Q: The target is a HicB-like antitoxin from a Terrabacteria group organism.

Target sequence: MKYAVVYERTPNNYCAYAPDLPGCISTGKTWDDVREMIQEAITFHLEDMAENGEPVLLPRMSVGDAMAYHVESLSQAGEDIPDLETTFGTVEVEVATATSTAAPA

Starting binder sequence: SKSLEEIEEESEELLEDLKFYIIREYLRYGAKNALRAIRIIKRLIKDQVPEEVMEELDEIEEALEELVEEEEEQ

A: Every structure and outcome here comes from a structure prediction model, and none has been tested experimentally.

Q: What happens with serine in place of the binder's Tyr21, lysine in place of both Arg36 and Leu44, and threonine in place of Ile45?

A: Tyr21 hydrogen-bonds to target Glu8 and lies across Thr10, Cys15, Ala16, Tyr17 and Ile25. Arg36 forms salt bridges with target Asp48 and Glu54, Leu44 nestles among target Met37, Ala41 and Phe44, and Ile45 grazes target Thr27. Predicted affinity falls sharply, and the mutant has no reliable placement. Losing the ring and putting a charge in a hydrophobic patch are plausible causes, though neither is isolated.

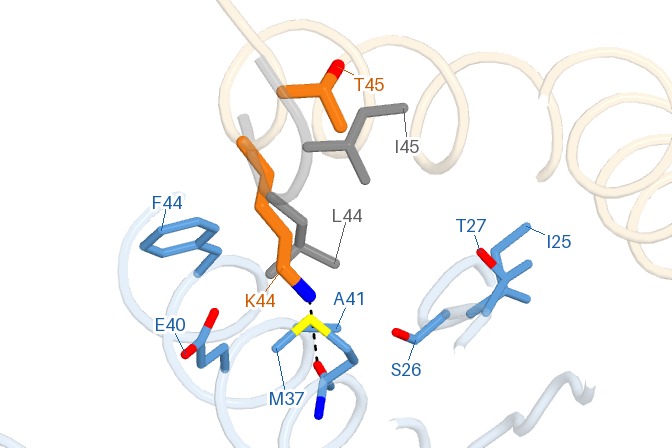
Lysine in place of Leu44 and threonine in place of Ile45 near target Thr27, Met37 and Phe44, with old side chains gray, new ones orange and target residues blue. These views use one predicted model apiece and draw its polar contacts as dashes; only those that persist from model to model count as bonds in the text.

Q: What about phenylalanine in place of Tyr29?

A: This first-helix tyrosine rests on target Pro22 and hydrogen-bonds to Tyr69. Predicted affinity holds steady. Phenylalanine keeps the proline contact without the hydrogen bond, so the hydroxyl seems dispensable.

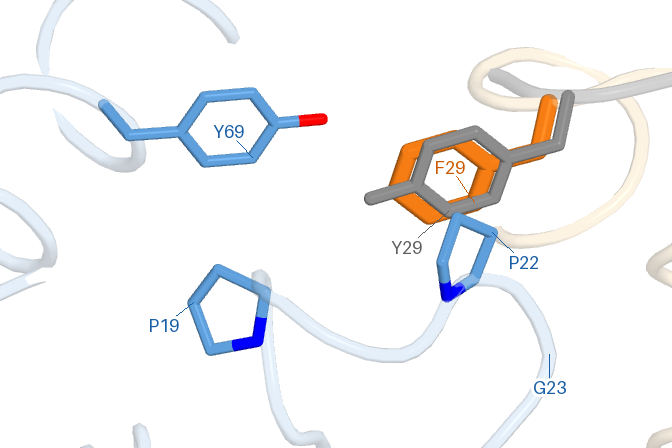
Phenylalanine in place of Tyr29, beside target Pro22 and Tyr69.

Q: And leucine in place of Gln48?

A: Gln48, in a binder loop, only brushes target Met37. The replacement is predicted to leave binding much as it was. Leucine's contact is equally faint, probably too peripheral for extra hydrophobicity to help.

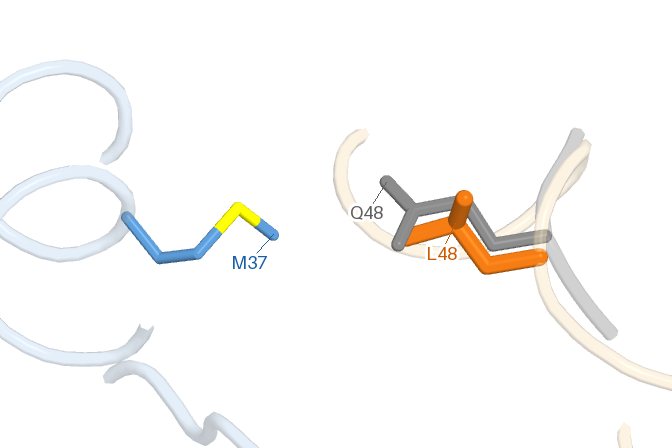
Leucine in place of Gln48, near target Met37.

Q: Suppose the binder has arginine in place of Glu16, alanine in place of Phe20, methionine in place of Tyr21 and leucine in place of Ile45.

A: Glu16 hydrogen-bonds to target Asn12, and Phe20 touches target Thr10, Pro82 and Leu84. Tyr21 covers the target's strands, while Ile45 skims target Thr27. This mutant is about as good a predicted binder as the parent sequence, which stays unchanged. The new arginine, alanine and leucine make no lasting contacts, but methionine reaches target Cys15 and Ile25, and binder Ile22 joins it on Ile25. That hydrophobic cover may offset the losses.

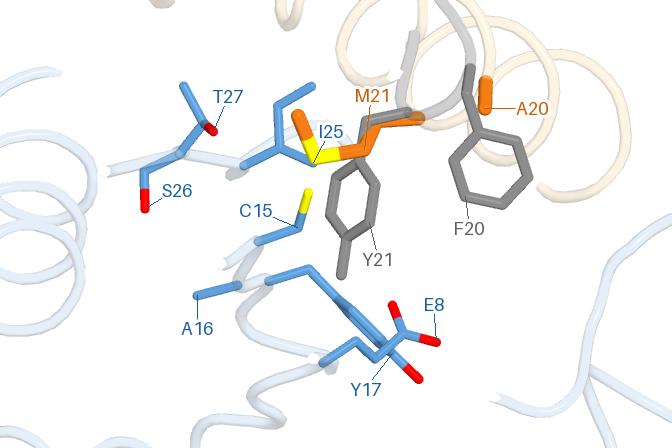
Methionine in place of Tyr21 and alanine in place of Phe20, with target Glu8, Cys15 and Ile25.

Q: How does tyrosine in place of Arg36 fare?

A: From the second helix, Arg36 lies against target His45 and pairs with Asp48 and Glu54. The mutant is a poorer predicted binder. Tyrosine hardly reaches target Pro22, Gly23 and Asp48, and both salt bridges vanish, suggesting that this acidic patch favors a positive charge.

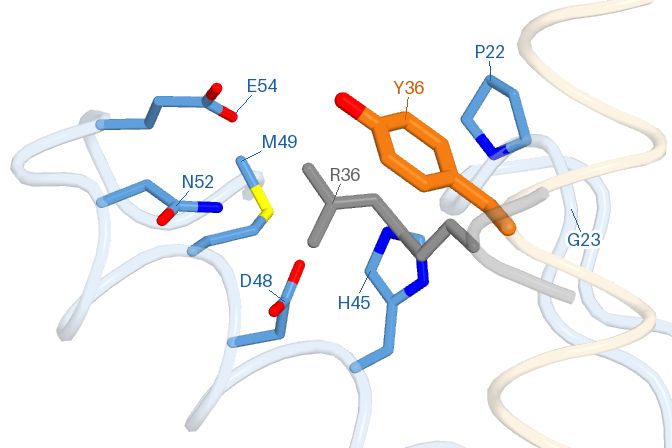
Tyrosine in place of Arg36, near target His45, Asp48 and Glu54.

Q: What does histidine in place of Tyr21 do?

A: The tyrosine spans the target's strands from Glu8 to Ile25. Histidine is predicted to diminish binding greatly. It touches only target Cys15, and binder Glu16 and Asp17 lose their hydrogen bonds to target Asn12. A smaller, more polar ring probably covers this largely hydrophobic surface badly.

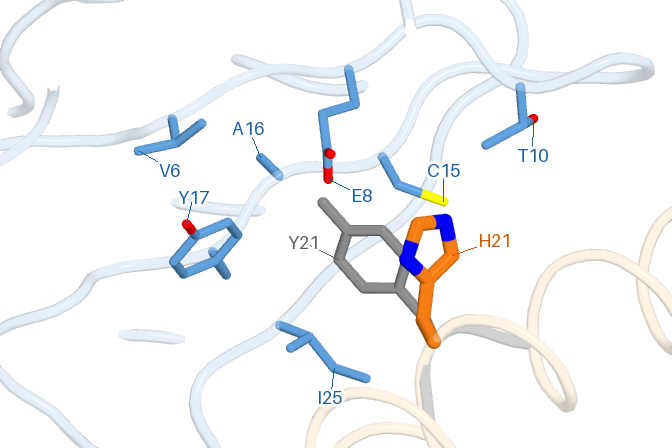
Histidine in place of Tyr21, facing target Glu8, Cys15 and Ile25.

Q: And threonine in place of Ile41?

A: Ile41, on the second helix, sits against target Ile25 and Ser26. Predicted affinity hardly moves. Threonine keeps just a glancing contact with Ile25, so close packing here appears optional.

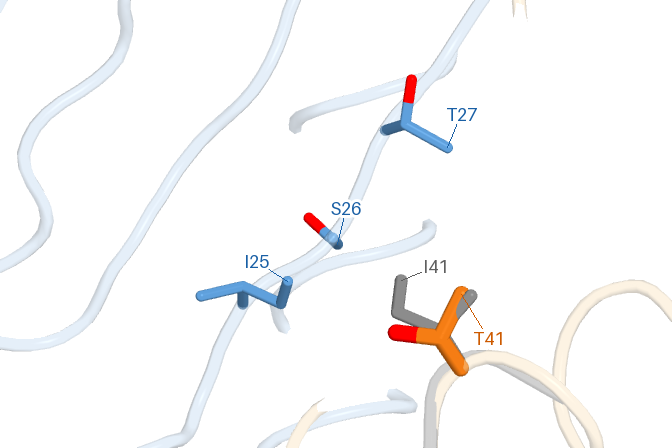
Threonine in place of Ile41, near target Ile25 and Ser26.

Q: What about proline in place of Ile40?

A: Ile40 meets Ala41, Phe44 and His45 on a target helix. Predicted affinity falls. Proline retains only Phe44, and binder Arg43 loses its salt bridge to target Glu47. Lacking a backbone amide hydrogen, proline may also distort the binder's helix.

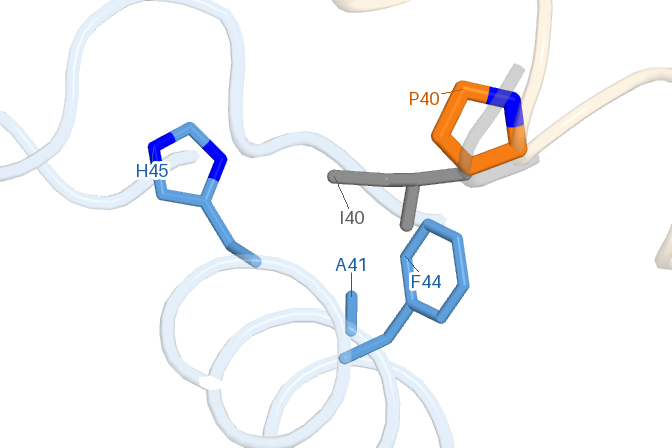
Proline in place of Ile40, opposite target Ala41, Phe44 and His45.

Q: Consider phenylalanine in place of Leu14, glutamine in place of Glu16, methionine in place of Ile40 and alanine in place of Ile41.

A: Leu14 grazes target Asn13 and Thr27, and Glu16 bonds to target Asn12. The isoleucines rest on the target's Phe44 helix and Ile25 strand, respectively. Together these replacements make a much poorer predicted binder. Phenylalanine gains a hold on target Thr27, but glutamine loses the hydrogen bond, methionine shifts to target Phe44 and Asp48, and alanine loses touch. Looser packing along the second helix may contribute, though no single replacement can be blamed.

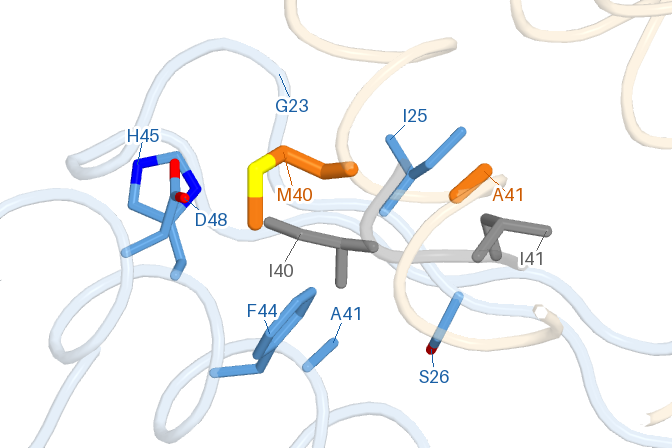
Methionine in place of Ile40 and alanine in place of Ile41, with target Ile25, Phe44 and Asp48.

Q: What follows from aspartate in place of Asn33?

A: Asn33, on the second helix, leans on target Pro22. Aspartate is predicted to boost binding, and this mutant becomes the parent sequence. The proline contact remains, while binder Arg28 trades its contact with target Tyr69 for a hydrogen bond to Tyr17. That shift also appears in the poorer Tyr36 mutant, so the contacts leave the gain unexplained.

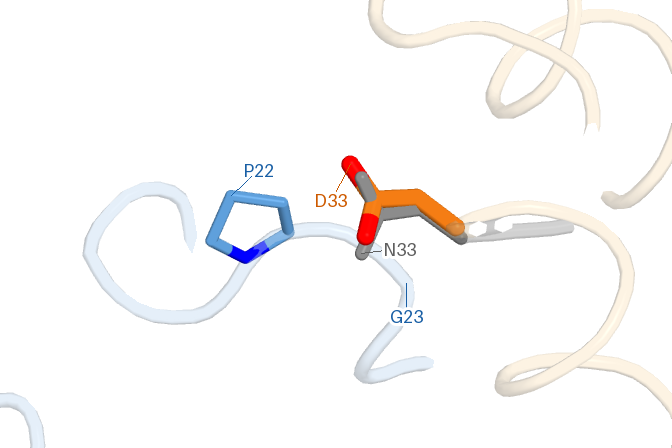
Aspartate in place of Asn33, beside target Pro22 and Gly23.

Q: On that parent sequence, what about methionine in place of Tyr21 by itself?

A: Tyr21 still bonds to target Glu8 and spreads over the neighboring strands. Predicted affinity falls, so tyrosine stays. Methionine holds target Cys15 and Ile25 but gives up the hydrogen bond and the ring's broader coverage, which likely accounts for the cost.

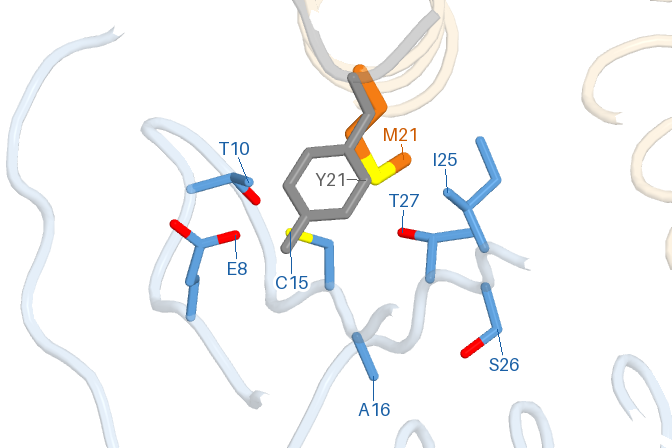
Methionine in place of Tyr21, with target Glu8, Cys15 and Ile25.

Q: Suppose methionine in place of Tyr21 comes with valine in place of Asp17, glutamate in place of Leu27 and methionine in place of Ile41.

A: Asp17 hydrogen-bonds to target Thr10, Asn12 and Asn13, next to the surface Tyr21 covers. Leu27 has no regular partner, and Ile41 touches target Ile25 and Ser26. This mutant is a better predicted binder, and the whole set enters the parent sequence. Val17 fits against target Thr10, Asn13, Cys15 and Thr27, with Met21 alongside on Cys15 and Ile25. Met41 extends to target Met37, while Glu27 stays clear of the interface. A more continuous hydrophobic face may outweigh the lost hydrogen bonds, but the credit cannot be divided from this mutant alone.

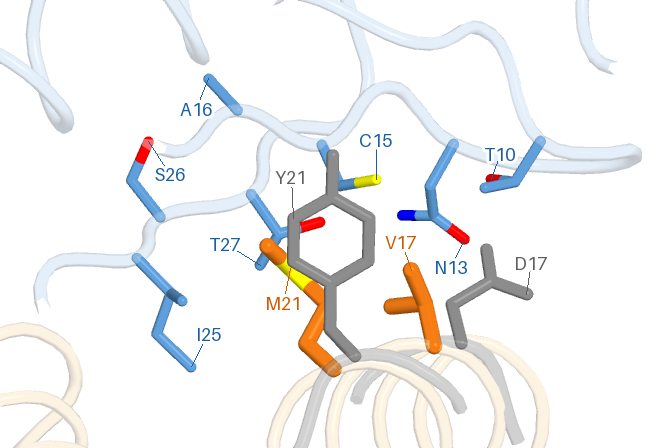
Methionine in place of Tyr21 and valine in place of Asp17, against target Thr10, Cys15, Ile25 and Thr27.

Q: How does arginine in place of Glu25 behave?

A: This first-helix glutamate hydrogen-bonds to the backbone of target Gly23 and touches Ile25. Predicted affinity falls steeply, and the binder's position becomes uncertain. Arginine is longer and oppositely charged, and probably cannot reproduce that close backbone interaction.

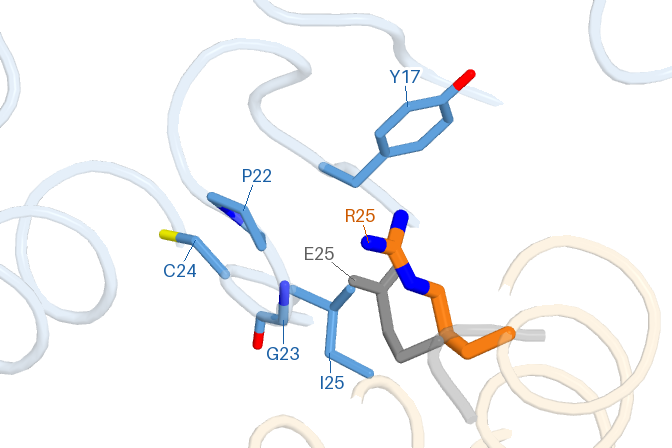
Arginine in place of Glu25, near target Gly23 and Ile25.

Q: What if aspartate returns in place of Val17?

A: Val17 sits among target Thr10, Asn13, Cys15 and Thr27. The reversal is predicted to diminish binding. Aspartate hydrogen-bonds to Thr10 and Asn13 but leaves Cys15 and Thr27. This isolates a contribution from valine: in this parent sequence, nonpolar packing seems worth more than those bonds.

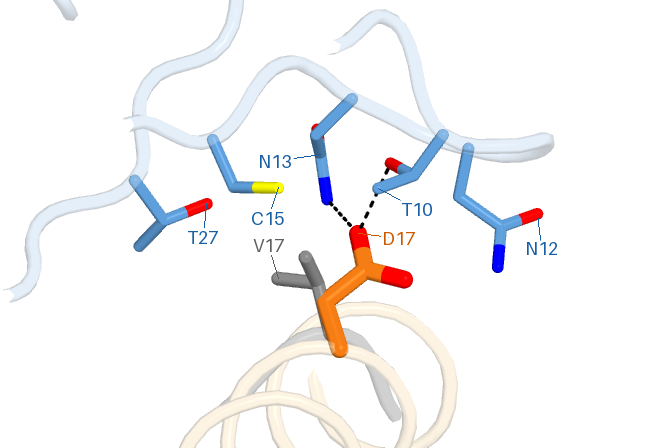
Aspartate in place of Val17, among target Thr10, Asn13, Cys15 and Thr27.

Q: What about methionine in place of Glu10, tyrosine in place of Leu18, asparagine in place of Arg24 and tryptophan in place of Asp33?

A: Glu10 pairs with target Lys29, and Arg24 with target Glu8. Leu18 brushes target Thr27, and Asp33 meets target Pro22. The result is a far poorer predicted binder, with no dependable arrangement on the target. Lost salt bridges or crowding by the rings could each be responsible.

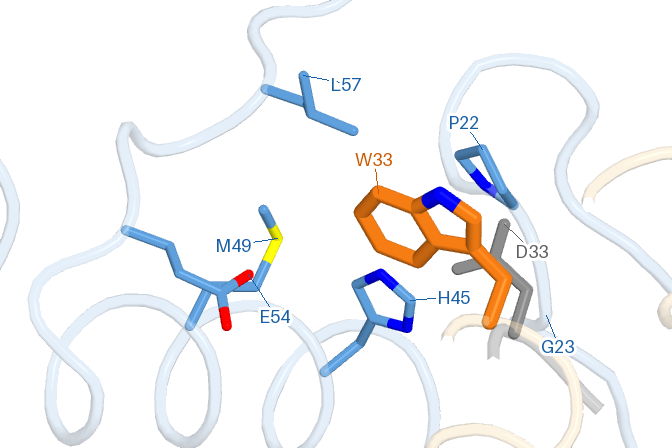
Tryptophan in place of Asp33, near target Pro22 and Gly23.

Q: And arginine in place of Glu10, lysine in place of Leu18, valine in place of Ile40 and phenylalanine in place of Leu44?

A: Glu10 and Leu18 face target Lys29 and Thr27, respectively. Ile40 lies on target Phe44 and His45, and Leu44 on target Met37, Glu40, Ala41 and Phe44. These replacements are predicted to diminish binding severely, and no convincing complex emerges. Arginine may repel Lys29 and phenylalanine may overfill the leucine's niche, but their effects cannot be separated.

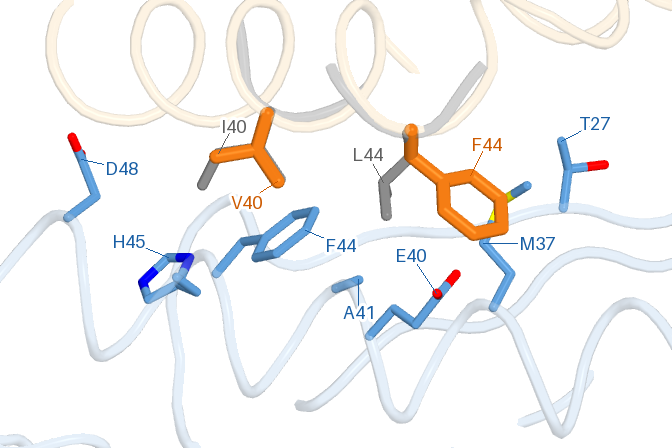
Phenylalanine in place of Leu44 and valine in place of Ile40, laid onto the parent sequence's pose near target Met37, Ala41 and Phe44.

Q: What happens with tryptophan in place of both Leu18 and Glu25, alanine in place of Arg24 and valine in place of Ile45?

A: Leu18 and Ile45 skim target Thr27 and Met37, respectively. Arg24 engages target Glu8 and Tyr17, and Glu25 bonds to target Gly23. Predicted affinity falls a long way, leaving the binding mode unresolved. Losing Glu25 is a reasonable suspect, given the Arg25 mutant, though the other replacements may contribute.

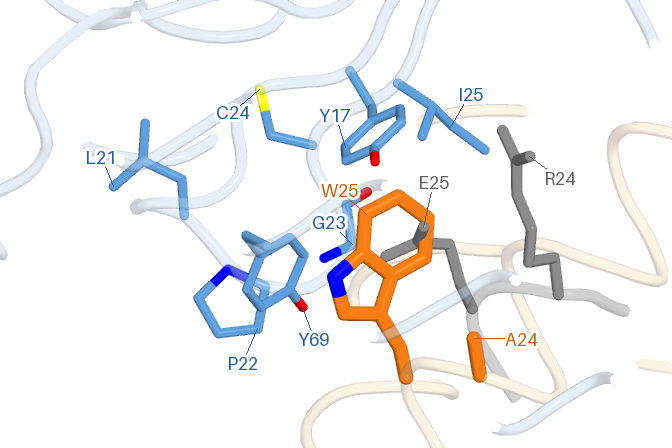
Tryptophan in place of Glu25 and alanine in place of Arg24, near target Tyr17, Gly23 and Ile25.

Q: Which design comes out best overall?

A: It carries Val17, Met21, Glu27, Asp33 and Met41, and is a far better predicted binder than the start, with a confidently modelled interface.

Final binder sequence: SKSLEEIEEESEELLEVLKFMIIREYERYGAKDALRAIRIMKRLIKDQVPEEVMEELDEIEEALEELVEEEEEQ

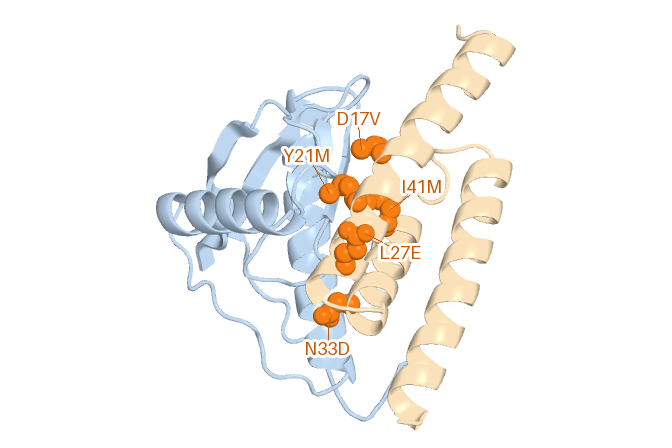
The final complex, with the target pale blue, the binder pale orange and side chains that differ from the start as orange spheres.

Q: What does this target want from a binder?

A: The predictions favor hydrophobic cover over target Cys15, Ile25 and Thr27, supplied by binder Val17 and Met21. As a lone choice at position 21, tyrosine does better than methionine, and histidine does badly. Binder Ile40, Met41 and Leu44 extend the nonpolar face toward target Met37 and Phe44, although position 41 tolerates threonine.

Around that core, the predictions favor binder Glu25 at the target's Gly23 backbone, Arg36 beside target Asp48 and Glu54, and aspartate over asparagine at binder position 33. Binder Glu10 and Arg24 also form salt bridges, but their individual worth is untested. Binder positions 29 and 48 accept the hydrophobic replacements tried. The predictions disfavor arginine at binder position 25, tyrosine at 36, proline at 40 and a return to aspartate at 17.